# Substitutions in a minibinder against a general stress protein

The target was the general stress protein FMN-binding split barrel domain-containing protein from Burkholderiales.

Target sequence: MQDATRGTPSDNESSTEQDLSGPAAARKIADLVAAGDSCFFCTFSMSSELHARPMTVTEVEEGGVLWFFTEVDSLKNIELDRDPRVTLFFKEGDNAGHLKLDGTTTIVTDQATIHRLWSPKLRAWFTEGENDPRISLLRVDPVSGEYWDNRHGSAVAGIKMLFGAITGQRVDEGVHGNLKL

Starting binder sequence: LSLKEFLILAAYPLKIKGITVTVQFENSPPGKFTKEEFADFVFMMIEEALKNHPDYKPGEVVELSEEEEKEFFKLLDQLEEQFEELEKKEKQ

Structure prediction before any mutation:
Amino acid sequence: MQDATRGTPSDNESSTEQDLSGPAAARKIADLVAAGDSCFFCTFSMSSELHARPMTVTEVEEGGVLWFFTEVDSLKNIELDRDPRVTLFFKEGDNAGHLKLDGTTTIVTDQATIHRLWSPKLRAWFTEGENDPRISLLRVDPVSGEYWDNRHGSAVAGIKMLFGAITGQRVDEGVHGNLKL
Amino acid sequence: LSLKEFLILAAYPLKIKGITVTVQFENSPPGKFTKEEFADFVFMMIEEALKNHPDYKPGEVVELSEEEEKEFFKLLDQLEEQFEELEKKEKQ
């Protein structure tokens, strides 16, 4: 058995795990979301239910803050008023990497912020443009997360799901790390 | 019932180990996912929900019963169908 504690901290960081904190974690979030901005946006109900919807990040700001466009009357906005915690699952780039991000959400409806974040492609969803009364923004402030670089493992995970078992036996898993803001 | 209203009302619950997880499309850009990516994310969502369950043990393999597995694949088929409908909306 190879004893990783013999090595320097840099050896451990370069092999299988690279934890990031503070500004470095925020930059990693921005980099990962730039590579793939589609996510499952997960909210929590009172009865231990987890509700998710596929969503797209509109913008990543300094500090790893994420912005989303959504509809004011959505179930997620009702749930977020009660419990602002979210978990976001992203696909990382072309190599099927994953990002799990935990954060807290603020609902924002102020017109100046909507104007700043608006782009014409959103008219497919909000047909009255940036003044569409159905618009709500979600601001997600990240708290913590995990990321995986699954260069060798993503196909194996898919196969295991088809057999109804998730064993997670990974010989060549690549890089995995935690994010702390 | 417009397509938008249909998509917003369509909720796809899945019950695994006594916990209900629900996927629902809403009136917002849904992103881009392959079928395999949907499966990965639904599974990660289920694992996250199970971590808060009192019987959860860290590092334990979570196996689905045959019934749970059937319901899981039914969910994936429903999500793929709804995503295809949303893609048609974006092209209009």

All structures and binding effects described here were inferred by computation, and none was measured.

## The pairing strand and its neighboring helix

The first variant combined Ser28Val and Phe43Val and was computed to be neutral, so the starting design remained the parent. In a binder loop, Ser28 had only grazed the target, while Val28 lay against target Phe40 in a different binding pose. On the first helix, shortening Phe43 removed its contact with target Met161. The gain and loss may have offset each other.

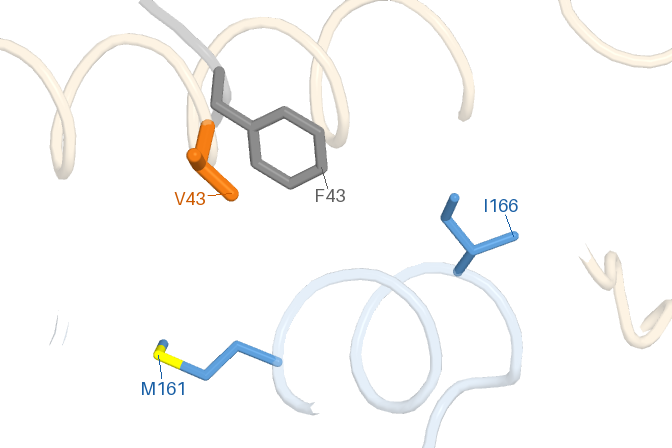
Phe43Val near target Met161 and Ile166, with the old side chain in gray, the new one in orange and target residues in blue. In every panel, a dashed line is a polar contact in that particular model; the description keeps to bonds found in a majority of the models.

Glu26Lys with Phe72Val was computed to be strongly unfavorable. Glu26, on the binder strand that paired with the target, had formed salt bridges with target Arg53 and Lys76. Lysine kept neither, and the pose shifted. Position 72, on the second helix, had no stable target contact before or after, so placing a positive charge beside two basic residues was the likelier cause.

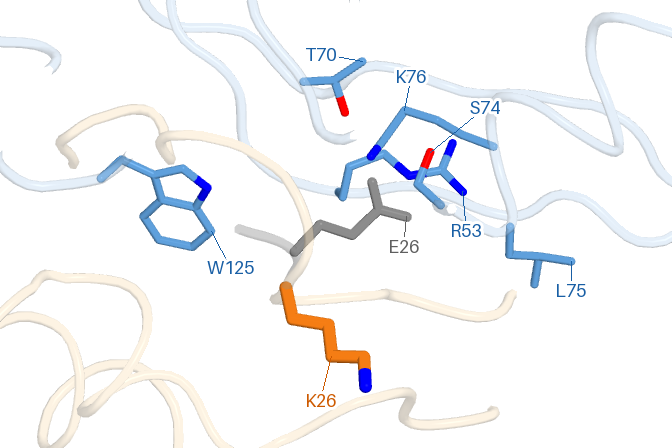
Glu26Lys with target Arg53, Lys76 and nearby residues.

The combination of Val23Tyr, Phe38Met and Glu48Asp was also computed to be very unfavorable. Binder positions 23 and 38 still touched target Phe40, and Asp48 kept the salt bridge to target Lys100. However, the binder moved, and its Leu86 and Lys89 came away from target Trp125. The local contacts did not explain so large a penalty.

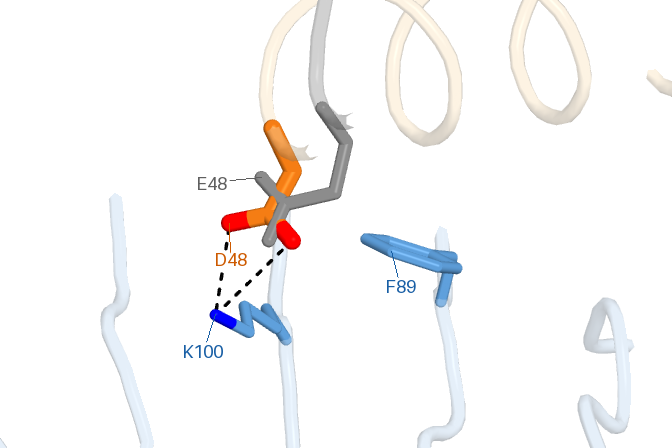
Glu48Asp beside target Phe89 and Lys100, with the old binder superimposed on the new pose.

A strongly unfavorable effect was computed for Val21Glu with Asp40Glu, and the binder could not be placed reliably. In the parent, strand residue Val21 had lightly touched target Leu50, and helix residue Asp40 had grazed target His98. Putting a charge beside a leucine seemed more disruptive than lengthening an existing acid, although the two were not tested separately.

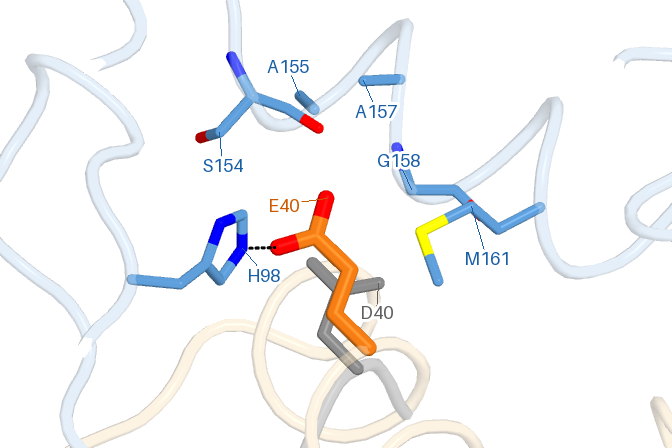
Asp40Glu with target residues including His98, Gly158 and Met161.

## The central loop and the face of the first helix

Gly31Pro with Asp40Ile was computed to be favorable, and this variant became the parent. Gly31 had made a backbone hydrogen bond to target Thr56, whereas Pro31 rested against target Ser38 and Pro54. Ile40 replaced a marginal contact with nonpolar packing against target Gly158 and Met161. The pose shifted too, bringing binder Phe6 onto target Leu75 and Ile78. A stiffer loop, a more hydrophobic helix face or both could have helped.

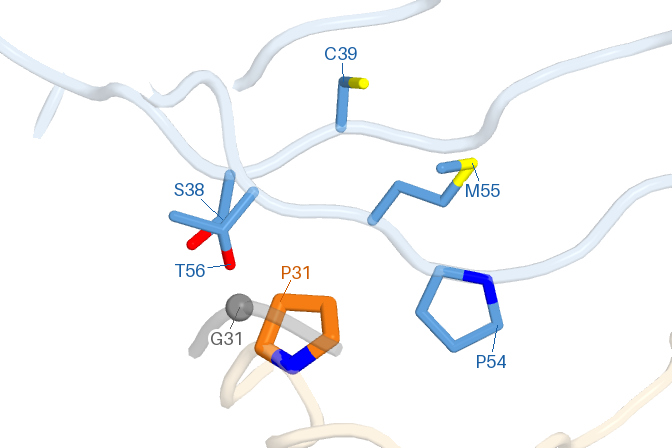
Gly31Pro with target Ser38, Pro54, Thr56 and their neighbors.

On this parent, Ser28Met plus Val61Lys was computed to be highly unfavorable. Met28 merely brushed target Trp125, much as serine had, and loop residue 61 lost its faint contact with target Ala165. As the binder shifted, its Phe6 and Leu7 lost their packing on target Leu75, Ile78 and Glu71. Those losses may have mattered more than anything at the substituted sites.

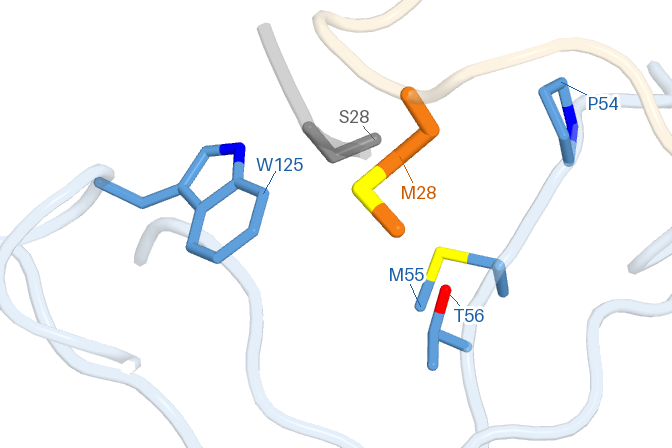
Ser28Met near target Pro54, Met55, Thr56 and Trp125.

Phe41Ala and Val62Ala together were computed to be strongly unfavorable, leaving no dependable pose. Phe41 had reached from the first helix to target Phe40, Phe89, Phe90 and Lys91, while loop residue Val62 had no lasting contact. A methyl group cannot cover the surface that a phenyl ring does, so emptying this aromatic patch was the probable cause.

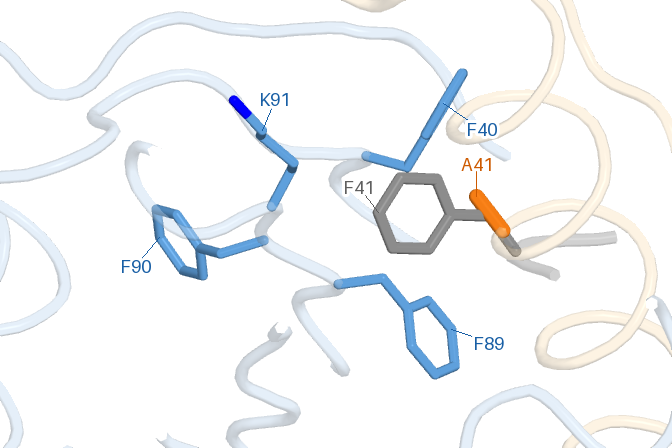
Phe41Ala with target Phe40, Phe89, Phe90 and Lys91.

Pairing Thr22Val with the reversion Ile40Asp was computed to be very unfavorable. Val22 preserved the backbone hydrogen bonds to target Leu50 and Ala52 and added packing on target Glu49 and His51. Asp40 left target Gly158 and Met161 for a salt bridge with Lys91, and the shifted binder lost strand contacts with target Ser48. This was consistent with isoleucine being useful at position 40, though Thr22Val could also have contributed.

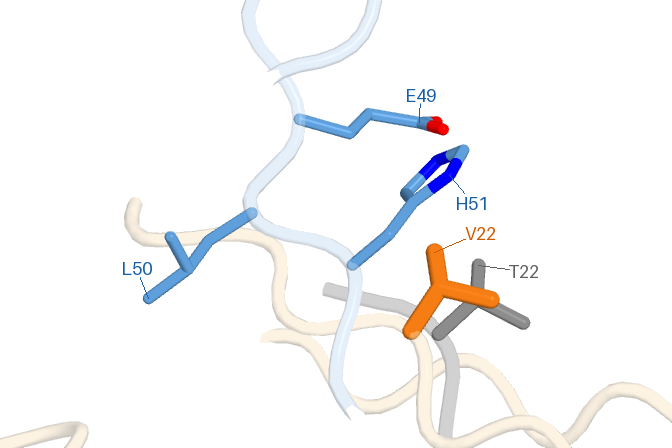
Thr22Val alongside target Glu49, Leu50 and His51.

## The N-terminal segment and the helix flank

The computed effect of Glu5Gln, Ile19Val and Val61Lys was favorable, and all three were carried forward. Glu5 had sat at the edge of contact with target Asp73, while Gln5 lay against target Trp125 and hydrogen-bonded to Arg134. Val19 kept the strand's contact with target Ser48, and Lys61 made no stable contact. Binder Phe6 left target Leu75 and Ile78, so that packing was evidently dispensable here. Removing a negative charge near an aspartate may have helped, but no substitution was isolated.

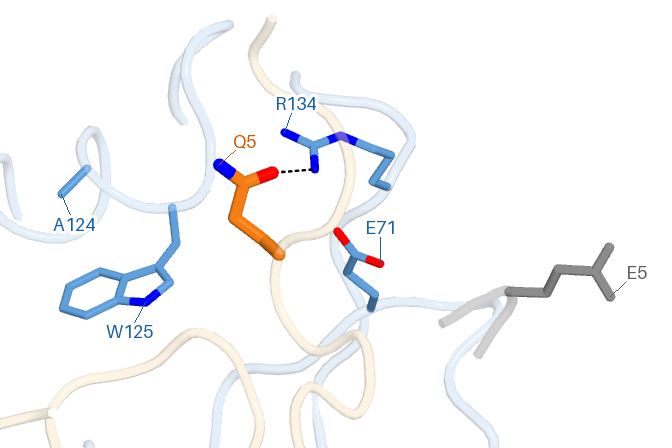
Glu5Gln with target Glu71, Ala124, Trp125 and Arg134, the old binder overlaid on the new pose.

Ala39Arg with Phe43Met, both on the first helix, was computed to be strongly unfavorable. Ala39 had just reached target Ile159, whereas arginine found no steady partner, and position 43 had none in either design. The pose moved, separating binder Val23 from target Phe40 and binder Met44 from target Lys100. A long, charged side chain may have fitted poorly near the isoleucine, but the contacts offered little explanation.

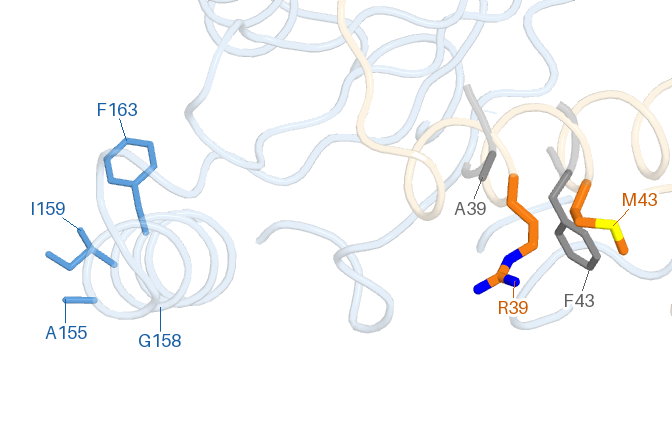
Phe43Met and Ala39Arg with target Ala155, Gly158, Ile159 and Phe163.

## The loop leading into the first helix

For Pro31Thr with Leu64Val, the computed outcome was highly unfavorable. Thr31 still touched target Ser38 but no longer Pro54, and a new contact between binder Val64 and target Ile166 did not make up the difference. Proline restricts the backbone and offers a nonpolar ring, and losing either property could have been costly.

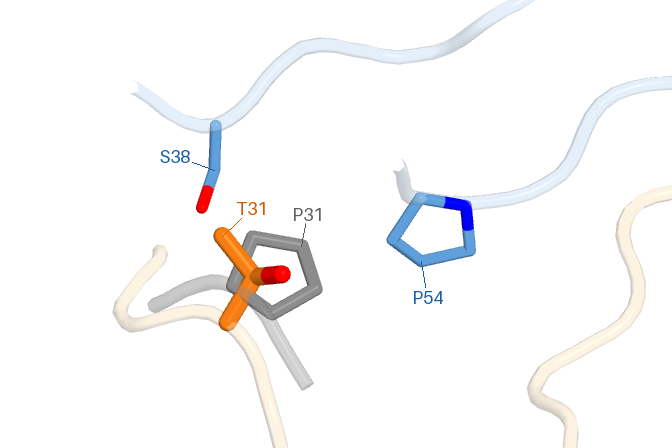
Pro31Thr beside target Ser38 and Pro54.

Phe33Ser with Lys35Gln was computed to be unfavorable, though less severely. Phe33 had covered target Cys39, Phe40 and Lys91, while serine scarcely reached Lys91. Helix position 35 made no stable contact either way, which pointed to the missing ring. New packing of binder Ser28 on target Pro54 and Met55 may have softened the loss.

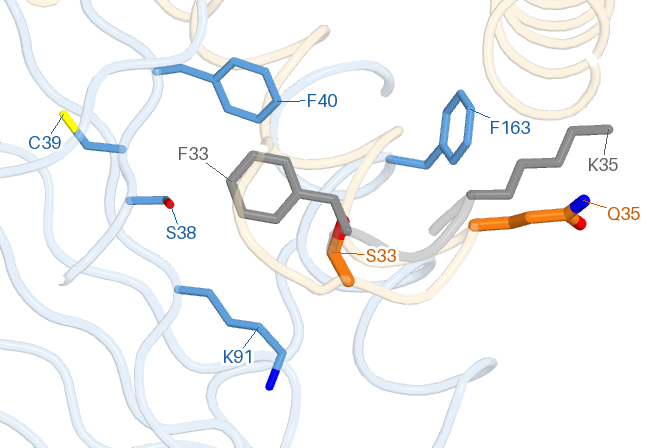
Phe33Ser and Lys35Gln with target Ser38, Cys39, Phe40, Lys91 and Phe163.

A variant carrying Phe6Ile and Lys32Glu was computed to be strongly unfavorable. In this parent, Phe6 lay against target Thr70, Glu71 and Phe126, and isoleucine held none of those contacts. Glu32 gained a backbone hydrogen bond to target Lys91, which lysine had only grazed. Since an acid should be tolerated beside a lysine, the lost aromatic packing was the more plausible cause.

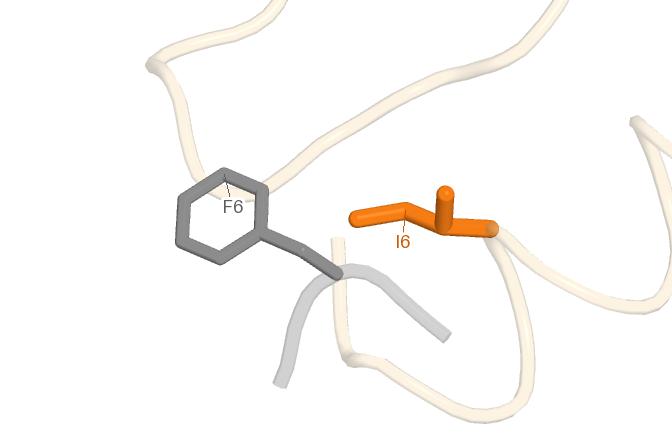
Phe6Ile, with the old binder overlaid on the new pose and no target residue near enough to be drawn.

## Around target Leu50 and Trp125

Glu36Val with Ala49Trp was computed to be very unfavorable, and no reliable complex emerged. Glu36 had lacked a steady target contact, but Ala49, farther along the first helix, had sat directly against target Leu50. Tryptophan probably needed far more room than that close approach allowed.

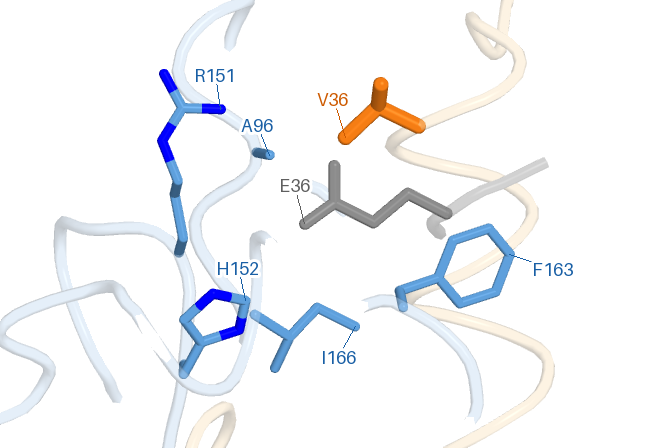
Glu36Val, with the variant placed on the parent's pose, near target Ala96, Arg151, His152, Phe163 and Ile166.

Ser28Phe plus Phe73Val was computed to be neutral and was not kept. Where serine had brushed target Pro54 and Trp125, Phe28 settled against target Glu71 and Trp125. Position 73 had no stable contact before or after, and binder Val23 lost target Phe40. The extra loop packing thus brought no net predicted benefit.

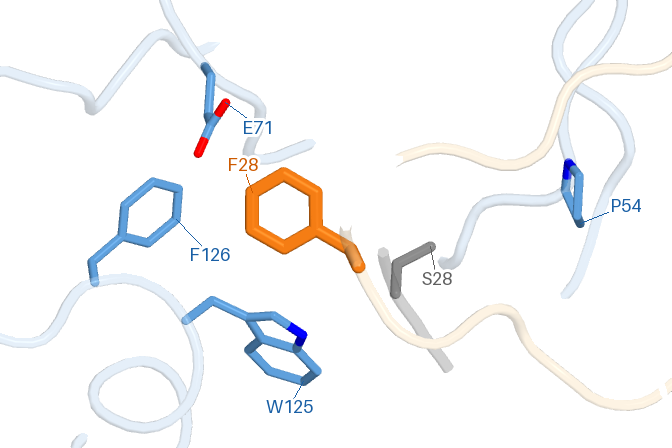
Ser28Phe with target Pro54, Glu71, Trp125 and Phe126.

Ser28Met, this time with Phe38Leu, was computed to be favorable and gave the new parent. In place of serine's glancing contacts, Met28 nestled among target Phe69, Thr70, Glu71, Trp125 and Phe126. Leu38 retained the contact with target Phe40, and binder Phe6 returned to target Leu75 and Ile78, adding a backbone hydrogen bond to Leu75. The bond from binder Gln5 to target Arg134 disappeared, so it was apparently not essential.

Methionine is flexible and packs well against aromatic rings, which could explain the fit. Yet the same substitution had missed this pocket in a highly unfavorable variant, with another parent and another partner. Any benefit therefore seemed to depend on context, and it could not be separated from that of Phe38Leu.

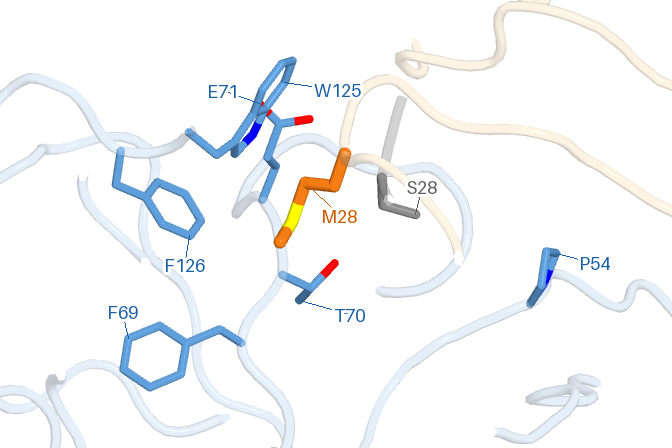
Ser28Met with target Pro54, Phe69, Thr70, Glu71, Trp125 and Phe126.

Glu48Tyr, Asn52Val and Pro54Glu together were computed to be strongly unfavorable. Tyr48 kept glutamate's packing on target Phe44, Leu50 and Thr87 and its hydrogen bond to Thr87, and it also reached target Phe89. It touched target Lys100 but could not form the salt bridge. Binder positions 52 and 54 lost their slight contacts, and the pose shifted. The missing charge pair may have contributed, although the earlier Asp48 variant had kept it and still fared poorly.

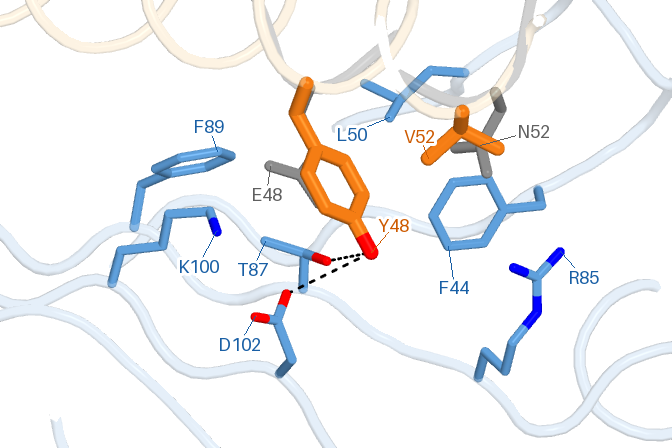
Glu48Tyr and Asn52Val with target residues including Phe44, Leu50, Thr87 and Lys100.

## The interface as a whole

The best design was the variant that added Ser28Met and Phe38Leu to the inherited Glu5Gln, Ile19Val, Gly31Pro, Asp40Ile and Val61Lys. It was computed to be far more favorable than the start, and its interface was predicted with confidence.

Final binder sequence: LSLKQFLILAAYPLKIKGVTVTVQFENMPPPKFTKEELAIFVFMMIEEALKNHPDYKPGEKVELSEEEEKEFFKLLDQLEEQFEELEKKEKQ

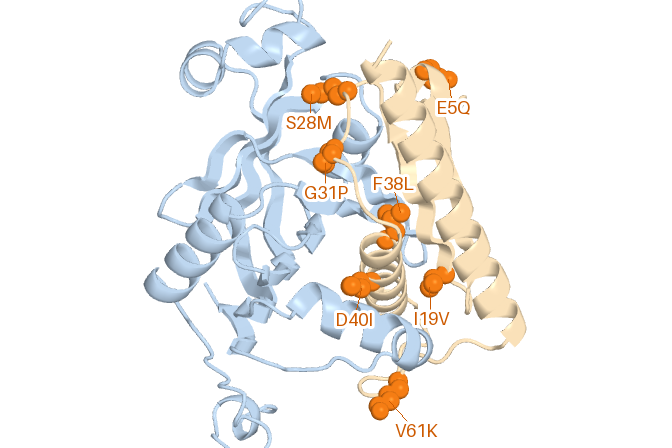
The whole final complex, with the target in pale blue, the binder in pale orange and side chains that differ from the start as orange spheres.

The predictions favored a binder whose strand paired through the backbone of Thr20, Thr22 and Gln24 with target Ser48, Leu50 and Ala52. Beside it, binder Phe33, Leu38, Phe41, Met44 and Met45 covered the aromatic surface around target Phe40 and Phe89. Acidic side chains met the surrounding basic residues: binder Glu26 faced target Arg53 and Lys76, binder Glu37 faced target Lys91, and binder Glu48 faced target Lys100.

Elsewhere on the binder, the predictions favored an aromatic residue at 6, proline at 31, a hydrophobic residue at 40, and methionine at 28 provided it could reach the pocket by target Trp125 and Phe126. They argued against a positive charge at 26, a charge at 21, a bulky residue at 49, and small replacements for the rings at 33 and 41. Because substitutions always came in groups, each of these preferences remained an inference.